Substitutions in a minibinder against GTP 3',8-cyclase

Target, GTP 3',8-cyclase: MKDKCNREIKHIRLSVTSKCNFDCLYCDKEGFIPQTSELTIDEIKRVSKILANILQVKRIKLTGGEPLCRQEIVKIVKEINDLSLYDDISMTTNGYILEEKAKNLKKAGLNRVNVSLCSLDPETFKMITGANALEKVLRGLQKAKEVGLFPIKLNYVMLKGVNDNELDNMIEFSAQNHYILQIIELHQSSECAKNKNEFFNKFYHNIDPIIKNLESRAIETIIRGEMQNRKVFILPNSGVVETIKPSHDFCKNCTKLRVGCDGNLFGCLYRSDMGRNLKDVLNNQQSLEKYESIVNEVVNSRQPYY

Starting binder: DRDRDRDRDRRDKRIARHFIRWFSGYLKDAKKLKKENGNDDTPEVVKSIAKQTKKFLEYYFDDPEIAKELLSLLDN

Backbone model:
Amino acid sequence: MKDKCNREIKHIRLSVTSKCNFDCLYCDKEGFIPQTSELTIDEIKRVSKILANILQVKRIKLTGGEPLCRQEIVKIVKEINDLSLYDDISMTTNGYILEEKAKNLKKAGLNRVNVSLCSLDPETFKMITGANALEKVLRGLQKAKEVGLFPIKLNYVMLKGVNDNELDNMIEFSAQNHYILQIIELHQSSECAKNKNEFFNKFYHNIDPIIKNLESRAIETIIRGEMQNRKVFILPNSGVVETIKPSHDFCKNCTKLRVGCDGNLFGCLYRSDMGRNLKDVLNNQQSLEKYESIVNEVVNSRQPYY
Amino acid sequence: DRDRDRDRDRRDKRIARHFIRWFSGYLKDAKKLKKENGNDDTPEVVKSIAKQTKKFLEYYFDDPEIAKELLSLLDN
């Protein structure tokens, strides 16, 4: 399905909970502001089935606050996988519970993980996340590799004056462990902006100089058009580094829809305006035509930029 | 035209070979961890990683034949 900007929807991002066990400085509360109670497992299964059928999408990423804080997360993965409609089920996680859950998640049908890792220094990690958890996250990464979750991506949100001196260490660490490093520019979402303008101004680090440096060092540079025009750098140390900089080029080829943990369907990962709640329709067993109408409204409301 | 297509093909093959080496390193790491932890499901893990490598490469390339060639190498 294509929106009014001729962008094809290929990916679903589904928040399964608002709960989190960290208190991260950079927390982007994607789907965290619940208007109603969280979707049940049956509602998650139903919305996942409906969206796959209407949108003809095959890729779903589970998020939340921290998706591993949802007790039923292994069953949720299994129920989505058992639909046989998705060929790529992924998760973004802080990794704290990953060592414990990785084997069962893999068995349930999870294919790959993005793990938030913004520092290799224990004190900096604690300052960013509010938790003395670096070693536990590192063990989670090893367990994810052991059980065959692949690829493993590290989400490295750049914070000026906090972790920006660790970039070369993060590149070397990711290369040595065959992780993909995602360097993420801090962005100001509408939810965070209302309450944290001073935070953004203090910690924002423009990554354009980093991108230029990576371009000069890289053996190959790849532009992933269907992945929001992300640049991927293959480095001489065999490292693979991807940069995420929200911009006009980033949104120009956006292929993603977002579902909040309360059932709100949004046209953008960064915007929470123009949402439509699916929960009432899910619970009242409405016709497929009603679902199609709501999905079309959200898709047609997608803006050219966030 | 033909010259641009040949340059793209050579570049895509260089990228694919890099990911073969990178994938082989990942497999070596995973096998080492399984030995250290006494796990015997290595063939299942290899299959899973090979499947995911195909999908990852298909997202990078317009030419599925390069991904197919890469996967045939992984089956050996």
């Amino acid at each position: 399905m294509k929106d009014k900007c001729n962008r094809e929807i290929k990916h679903i991002r589904l928040s399964v909970t608002s709960k989190c066990n960290f208190d991260c400085l950079y927390c982007d509360k994607e789907g965290f502001i619940p208007q109603t109670s969280e979707l049940t497992i049956d509602e998650i299964k139903r919305v996942s089935k409906i969206l796959a059928n209407i949108l003809q999408v095959k890729r779903i990423k589970l998020t939340g606050g921290e998706p591993l804080c949802r007790q039923e997360i292994v069953k949720i993965v299994k129920e989505i996988n058992d639909l046989s409609l998705y060929d790529d089920i992924s998760m973004t996680t802080n990794g704290y519970i990953l060592e414990e859950k990785a084997k069962n998640l893999k068995k349930a049908g999870l294919n790959r993980v993005n793990v938030s890792l913004c520092s290799l220094d224990p004190e900096t990690f604690k300052m960013i996340t509010g938790a003395n958890a670096l070693e536990k996250v590192l063990r989670g990464l090893q367990k994810a590799k052991e059980v065959g979750l692949f690829p493993i991506k590290l989400n490295y949100v750049m914070l000026k004056g906090v972790n920006d001196n660790e970039l070369d260490n993060m590149i070397e660490f990711s290369a040595q462990n065959h992780y993909i490093l995602q360097i993420i520019e801090l962005h100001q979402s509408s939810e965070c902006a209302k309450n944290k303008n001073e935070f953004f101004n203090k910690f924002y680090h423009n990554i354009d100089p980093i991108i230029k440096n990576l371009e000069s060092r890289a053996i190959e540079t790849i532009i992933r058009g269907e992945m929001q025009n992300r640049k991927v750098f293959i480095l001489p140390n065999s490292g693979v580094v991807e940069t995420i900089k929200p911009s006009h080029d980033f949104c120009k080829n956006c292929t993603k829809l977002r579902v909040g943990c309360d059932g709100n369907l949004f046209g953008c990962l960064y915007r929470s305006d123009m949402g439509r709640n699916l929960k009432d329709v899910l619970n009242n067993q409405q016709s497929l035509e009603k679902y199609e109408s709501i999905v079309n409204e959200v898709v047609n409301s997608r803006q050219p930029y966030y | 035209d033909r010259d641009r297509d040949r340059d793209r093909d050579r570049r895509d093959k260089r990228i694919a070979r890099h990911f073969i080496r990178w994938f082989s390193g990942y497999l070596k790491d995973a096998k080492k961890l399984k030995k250290e932890n006494g796990n015997d499901d290595t063939p299942e893990v290899v299959k899973s990683i090979a499947k995911q490598t195909k999908k990852f490469l298909e997202y990078y390339f317009d030419d599925p034949e390069i991904a197919k060639e890469l996967l045939s190498l992984l089956d050996n």

All structures and outcomes below are computational predictions, untested by experiment.

Design 1. His18Met and Trp22Asn alter helix 1 of the starting binder, where His18 touches target Ile234 and Ser238, and Trp22 covers target Phe150, His178, Tyr179, Ile180 and Val240. The variant is predicted to bind less avidly than the start, which remains the current lead. Met18 meets target Ile219 and Ile234, while Asn22 keeps only target His178 and adds a hydrogen bond to the Ser238 backbone. A small amide probably covers this largely hydrophobic patch poorly.

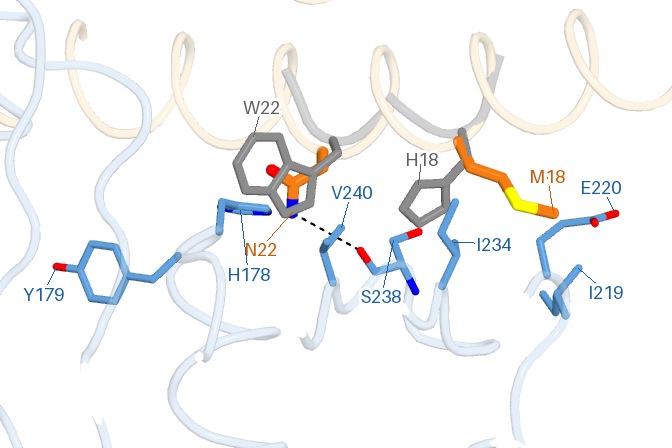
Trp22Asn and His18Met near target His178, Tyr179 and Ile234, with old side chains gray, new ones orange and target residues blue. Here and below, any dashes link polar atoms that lie close in one sampled model; the text follows the consensus of the predictions, so the two can differ.

Design 2. Trp22Phe shrinks the same aromatic side chain, and Lys34Ala removes a helix 1 lysine hydrogen-bonded to the backbone of target Glu146. Predicted affinity rises, and this design becomes the current lead. Phe22 retains the tryptophan's partners except target Phe150, Ala34 only grazes target Glu146, and binder Phe19 and Tyr26 gain packing. A phenyl ring appears sufficient here, although neither substitution is tested alone.

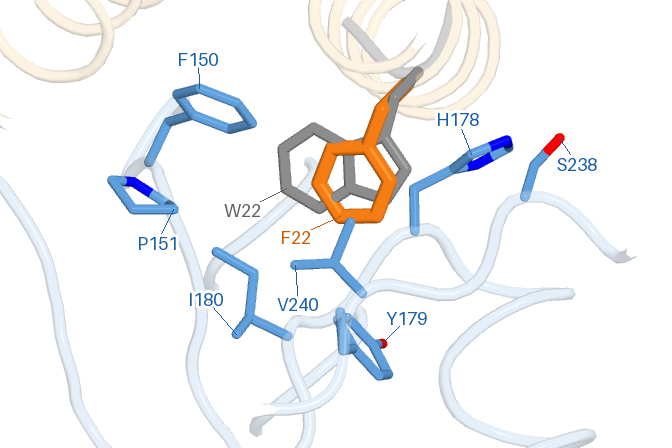
Trp22Phe near target Phe150, His178, Tyr179, Ile180 and Val240.

Design 3. Gly25Asn and Tyr26Trp alter helix 1. Gly25 skims target His178, while Tyr26 lies against target Lys145, Phe150, Ile152, His178 and Tyr179 and hydrogen-bonds to the Leu149 backbone. The prediction is a loss of affinity relative to the current lead. Asn25 rests on target His178, but Trp26 loses the hydrogen bond along with target Ile152 and Tyr179, suggesting that the site suits tyrosine's shape and hydroxyl.

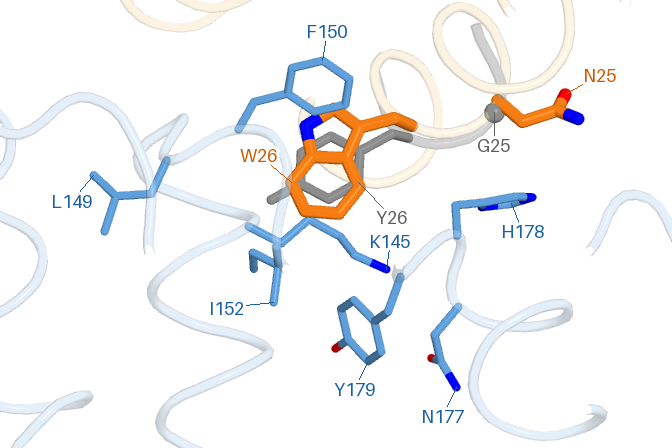
Tyr26Trp and Gly25Asn near target Leu149, Phe150, Ile152 and His178.

Design 4. Leu33Phe replaces a helix 1 residue touching target Gln142, Lys145 and Glu146, and Phe56Pro a helix 2 ring touching target Ile180. Together they are predicted to make binding far worse than in the current lead. Phe33 keeps the same partners, whereas Pro56 hardly reaches the target. Proline removes the aromatic ring and, lacking a backbone amide hydrogen, may also distort helix 2.

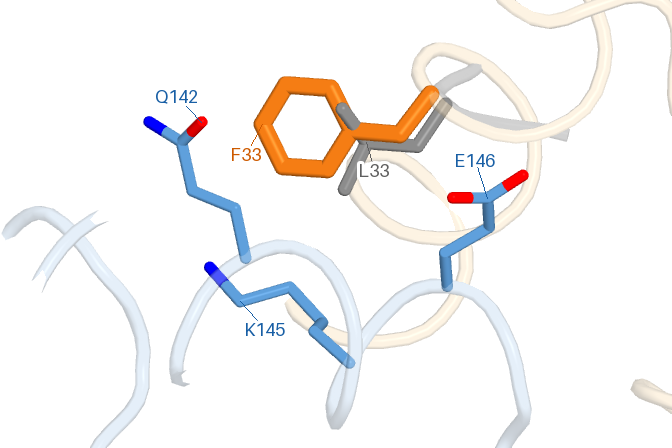
Leu33Phe near target Gln142, Lys145 and Glu146.

Design 5. His18Arg is combined with Val45Thr and Tyr60Leu in helix 2. His18 contacts target Ile219 and Ile234; Val45, target Val147 and Gly148; and Tyr60, target Ile222, Arg224, Val232 and Glu242. Modelled target engagement is comparable to that of the current lead, which is retained. Arg18 adds a salt bridge to target Glu220, but Thr45 keeps only target Gly148 and Leu60 only target Arg224, so gains and losses may cancel.

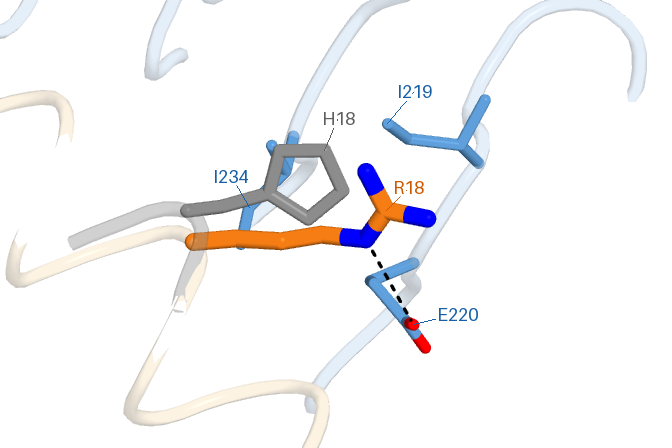
His18Arg near target Ile219, Glu220 and Ile234.

Design 6. His18Arg recurs with Thr53Ser and Tyr59Arg in helix 2, where Thr53 brushes target Phe150 and Tyr59 lies against target Arg59, Arg224 and Met227. Interaction is expected to be favored, and this design becomes the current lead. Arg18 again pairs with target Glu220, and Ser53 stays marginal. Binder Arg59 forms a salt bridge with target Asp88, despite the nearby positive charges of target Arg59 and Arg112. The new ion pairs plausibly outweigh that repulsion.

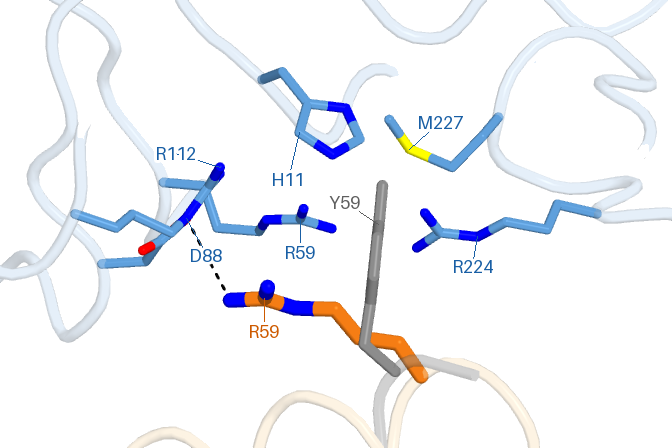
Binder Tyr59Arg near target Arg59, Asp88, Arg112 and Arg224.

Design 7. The substitutions are Phe19Leu, Gly38Asn and Tyr60Leu. Phe19 in helix 1 touches target Ile222, Ile234 and Val240, loop residue Gly38 has no stable partner, and Tyr60 touches target Ile222, Arg224 and Val232. The variant is predicted to bind about as well as the current lead and is not kept. Both leucines cover less of the target, perhaps offset by gains elsewhere, including a salt bridge from binder Arg59 to target Asp87.

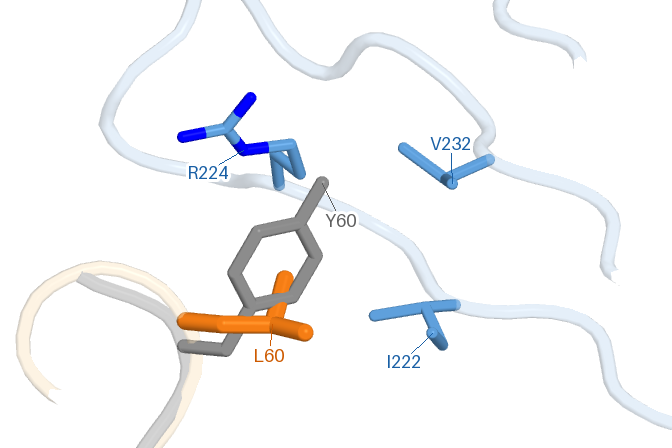
Tyr60Leu near target Ile222, Arg224 and Val232.

Design 8. Val45Thr and Tyr60Leu recur with Glu69Asp. Val45 touches target Val147, Tyr60 sits as just described, and loop residue Glu69 makes no lasting contact. Computed affinity rises, making this the current lead. Thr45 shifts to target Gly148, Leu60 keeps target Ile222 and Arg224, and Asp69 remains unengaged. Binder Arg59 trades target Asp88 for Asp87 and moves away from target Arg112. Reduced repulsion may help, but the contacts do not clearly explain why this design improves when designs 5 and 7 do not.

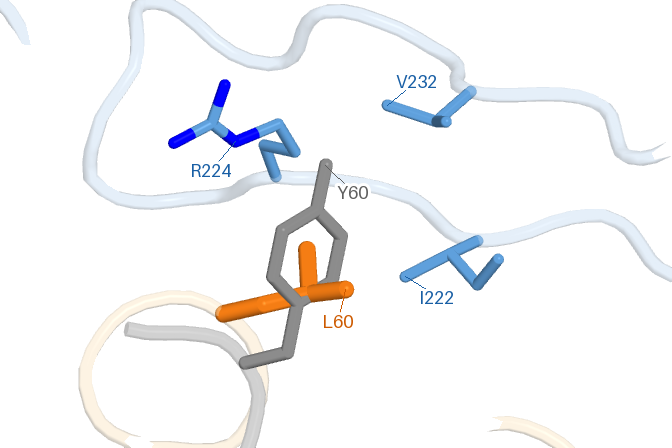
Tyr60Leu beside target Ile222, Arg224 and Val232.

Design 9. Asn37Lys, Asp41Leu and Ile49Asn span the junction of helices 1 and 2. Asn37 hydrogen-bonds to target Glu146, Asp41 skims target Lys103 and Lys107, and Ile49 rests on target Gly148 and Phe150. A loss of affinity is predicted against the current lead. Lys37 pairs with target Glu146 but approaches the like-charged target Lys143, while Leu41 and Asn49 make only glancing contact. Repulsion and lost hydrophobic packing probably outweigh the salt bridge.

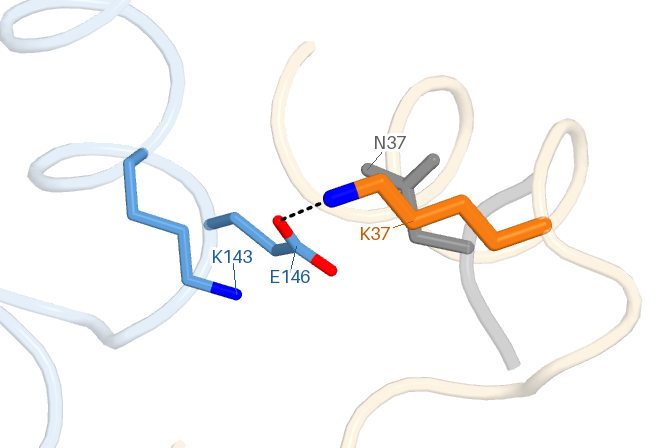
Asn37Lys near target Lys143 and Glu146.

Design 10. Phe22Ala and Tyr26Pro replace neighboring rings on helix 1. Phe22 contacts target His178, Tyr179, Gly239 and Val240, and Tyr26 has the partners given in design 3. The pair is predicted to make binding far worse than in the current lead. Ala22 scarcely reaches the target, and Pro26 retains only target Phe150 and His178. Lost aromatic packing, a lost hydrogen bond and proline within a helix may all contribute.

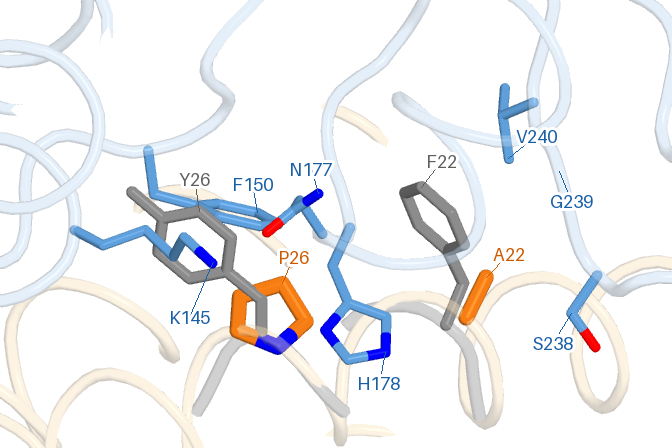
Tyr26Pro and Phe22Ala near target Phe150, His178 and Val240.

Design 11. Tyr26Glu alters the same tyrosine, alongside Asp29His and Asn37Gln. Asp29 forms a salt bridge with target Lys145 and a hydrogen bond with target His178, and Asn37 bonds to target Glu146. Modelled engagement is greatly reduced relative to the current lead. All these polar bonds disappear, as does the tyrosine's bond to target Leu149. Glu26 probably pays a further cost for placing a charge beside target Phe150.

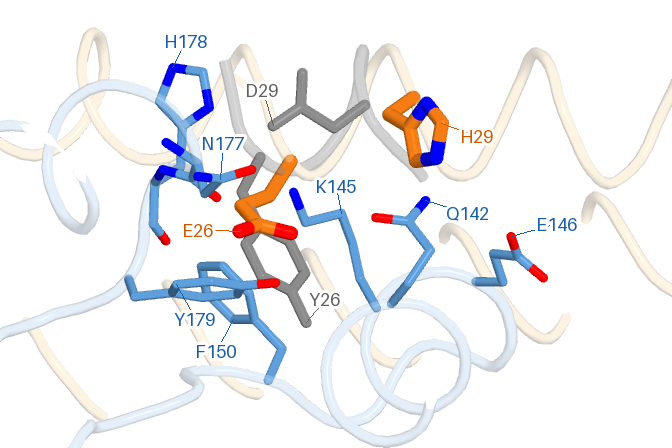
Tyr26Glu and Asp29His near target Lys145, Phe150 and His178.

Design 12. The substitutions are Arg11Ile, Ile15Val and Phe56Val. In helix 1, Arg11 has no stable partner and Ile15 touches target Glu220 and Ile222; in helix 2, Phe56 covers target Pro151 and Ile180. Interaction is expected to be disfavored relative to the current lead. Ile11 only grazes target Glu220, the valines lose target Ile222 and Ile180, and binder Arg18 loses its salt bridge. Valine may be too short at either position.

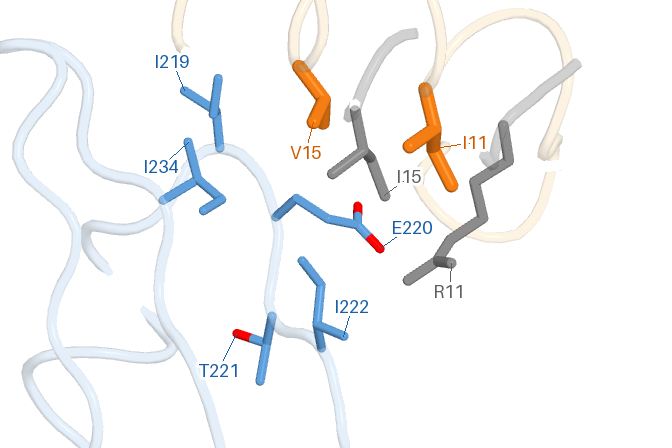
Ile15Val and Arg11Ile near target Glu220 and Ile222.

Design 13. Ala30Tyr, Leu33Asn and Ser53Phe come together. Ala30 touches target Lys145, Leu33 spans target Gln142, Lys145 and Glu146, and Ser53 brushes target Phe150. The variant is predicted to bind less avidly than the current lead. Tyr30 reaches target Glu146 and Gly148 and Phe53 meets target Phe150, but Asn33 keeps only target Glu146. Binder Tyr26 loses target Ile152, His178 and Tyr179, suggesting that the added bulk displaces it.

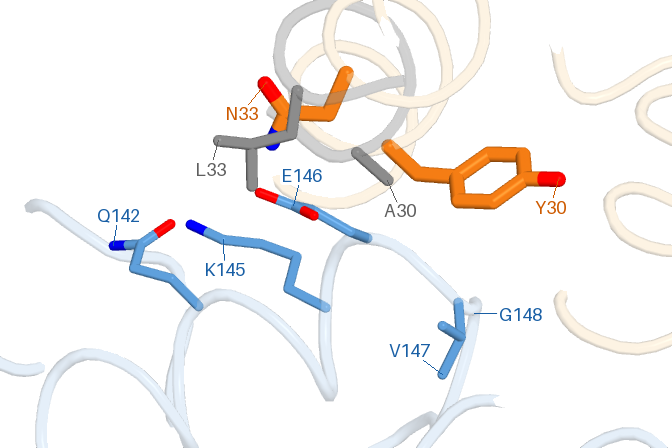
Ala30Tyr and Leu33Asn near target Gln142, Lys145, Glu146 and Gly148.

Design 14. Phe22Asn replaces the ring lying on target His178, Tyr179, Gly239 and Val240, and Ser53Met the serine near target Phe150. The prediction is an affinity loss against the current lead. Asn22 hydrogen-bonds to target His178 and Ser238, and Met53 rests on target Phe150. As in design 1, polar bonds seem not to replace aromatic packing.

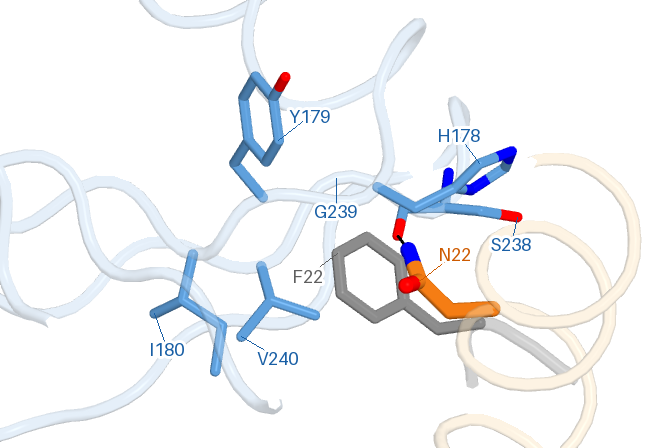
Phe22Asn near target His178, Tyr179, Ser238 and Val240.

Design 8 is the best overall, carrying His18Arg, Trp22Phe, Lys34Ala, Val45Thr, Thr53Ser, Tyr59Arg, Tyr60Leu and Glu69Asp. It is predicted to bind far better than the start, with a confidently modelled interface.

Final binder: DRDRDRDRDRRDKRIARRFIRFFSGYLKDAKKLAKENGNDDTPETVKSIAKQSKKFLERLFDDPEIAKDLLSLLDN

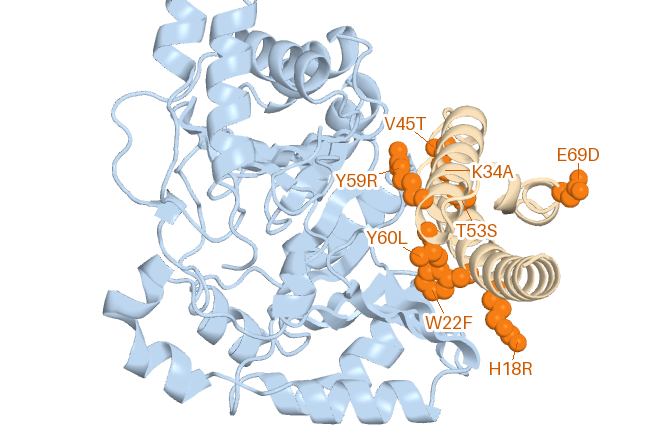
The final complex, with the target pale blue, the binder pale orange and side chains that differ from the start as orange spheres.

The predictions favor a binder with a hydrophobic center and polar edges, although each position's role is inferred from combined substitutions. At the center, they favor Phe22 against target His178, Tyr179 and Val240, and Tyr26 against target Phe150 with a hydrogen bond to the Leu149 backbone. Binder positions 15, 33, 49 and 56 support these rings with sizeable hydrophobic side chains, while 19 and 60 tolerate leucine. At the edges, they favor Arg18 facing target Glu220, Asp29 facing target Lys145 and His178, Asn37 facing target Glu146, and binder Arg59 facing target Asp87 or Asp88. They disfavor designs with proline in the interface helices, small or polar residues at binder positions 22 and 49, replacements for Tyr26, or added bulk at binder positions 30 and 53.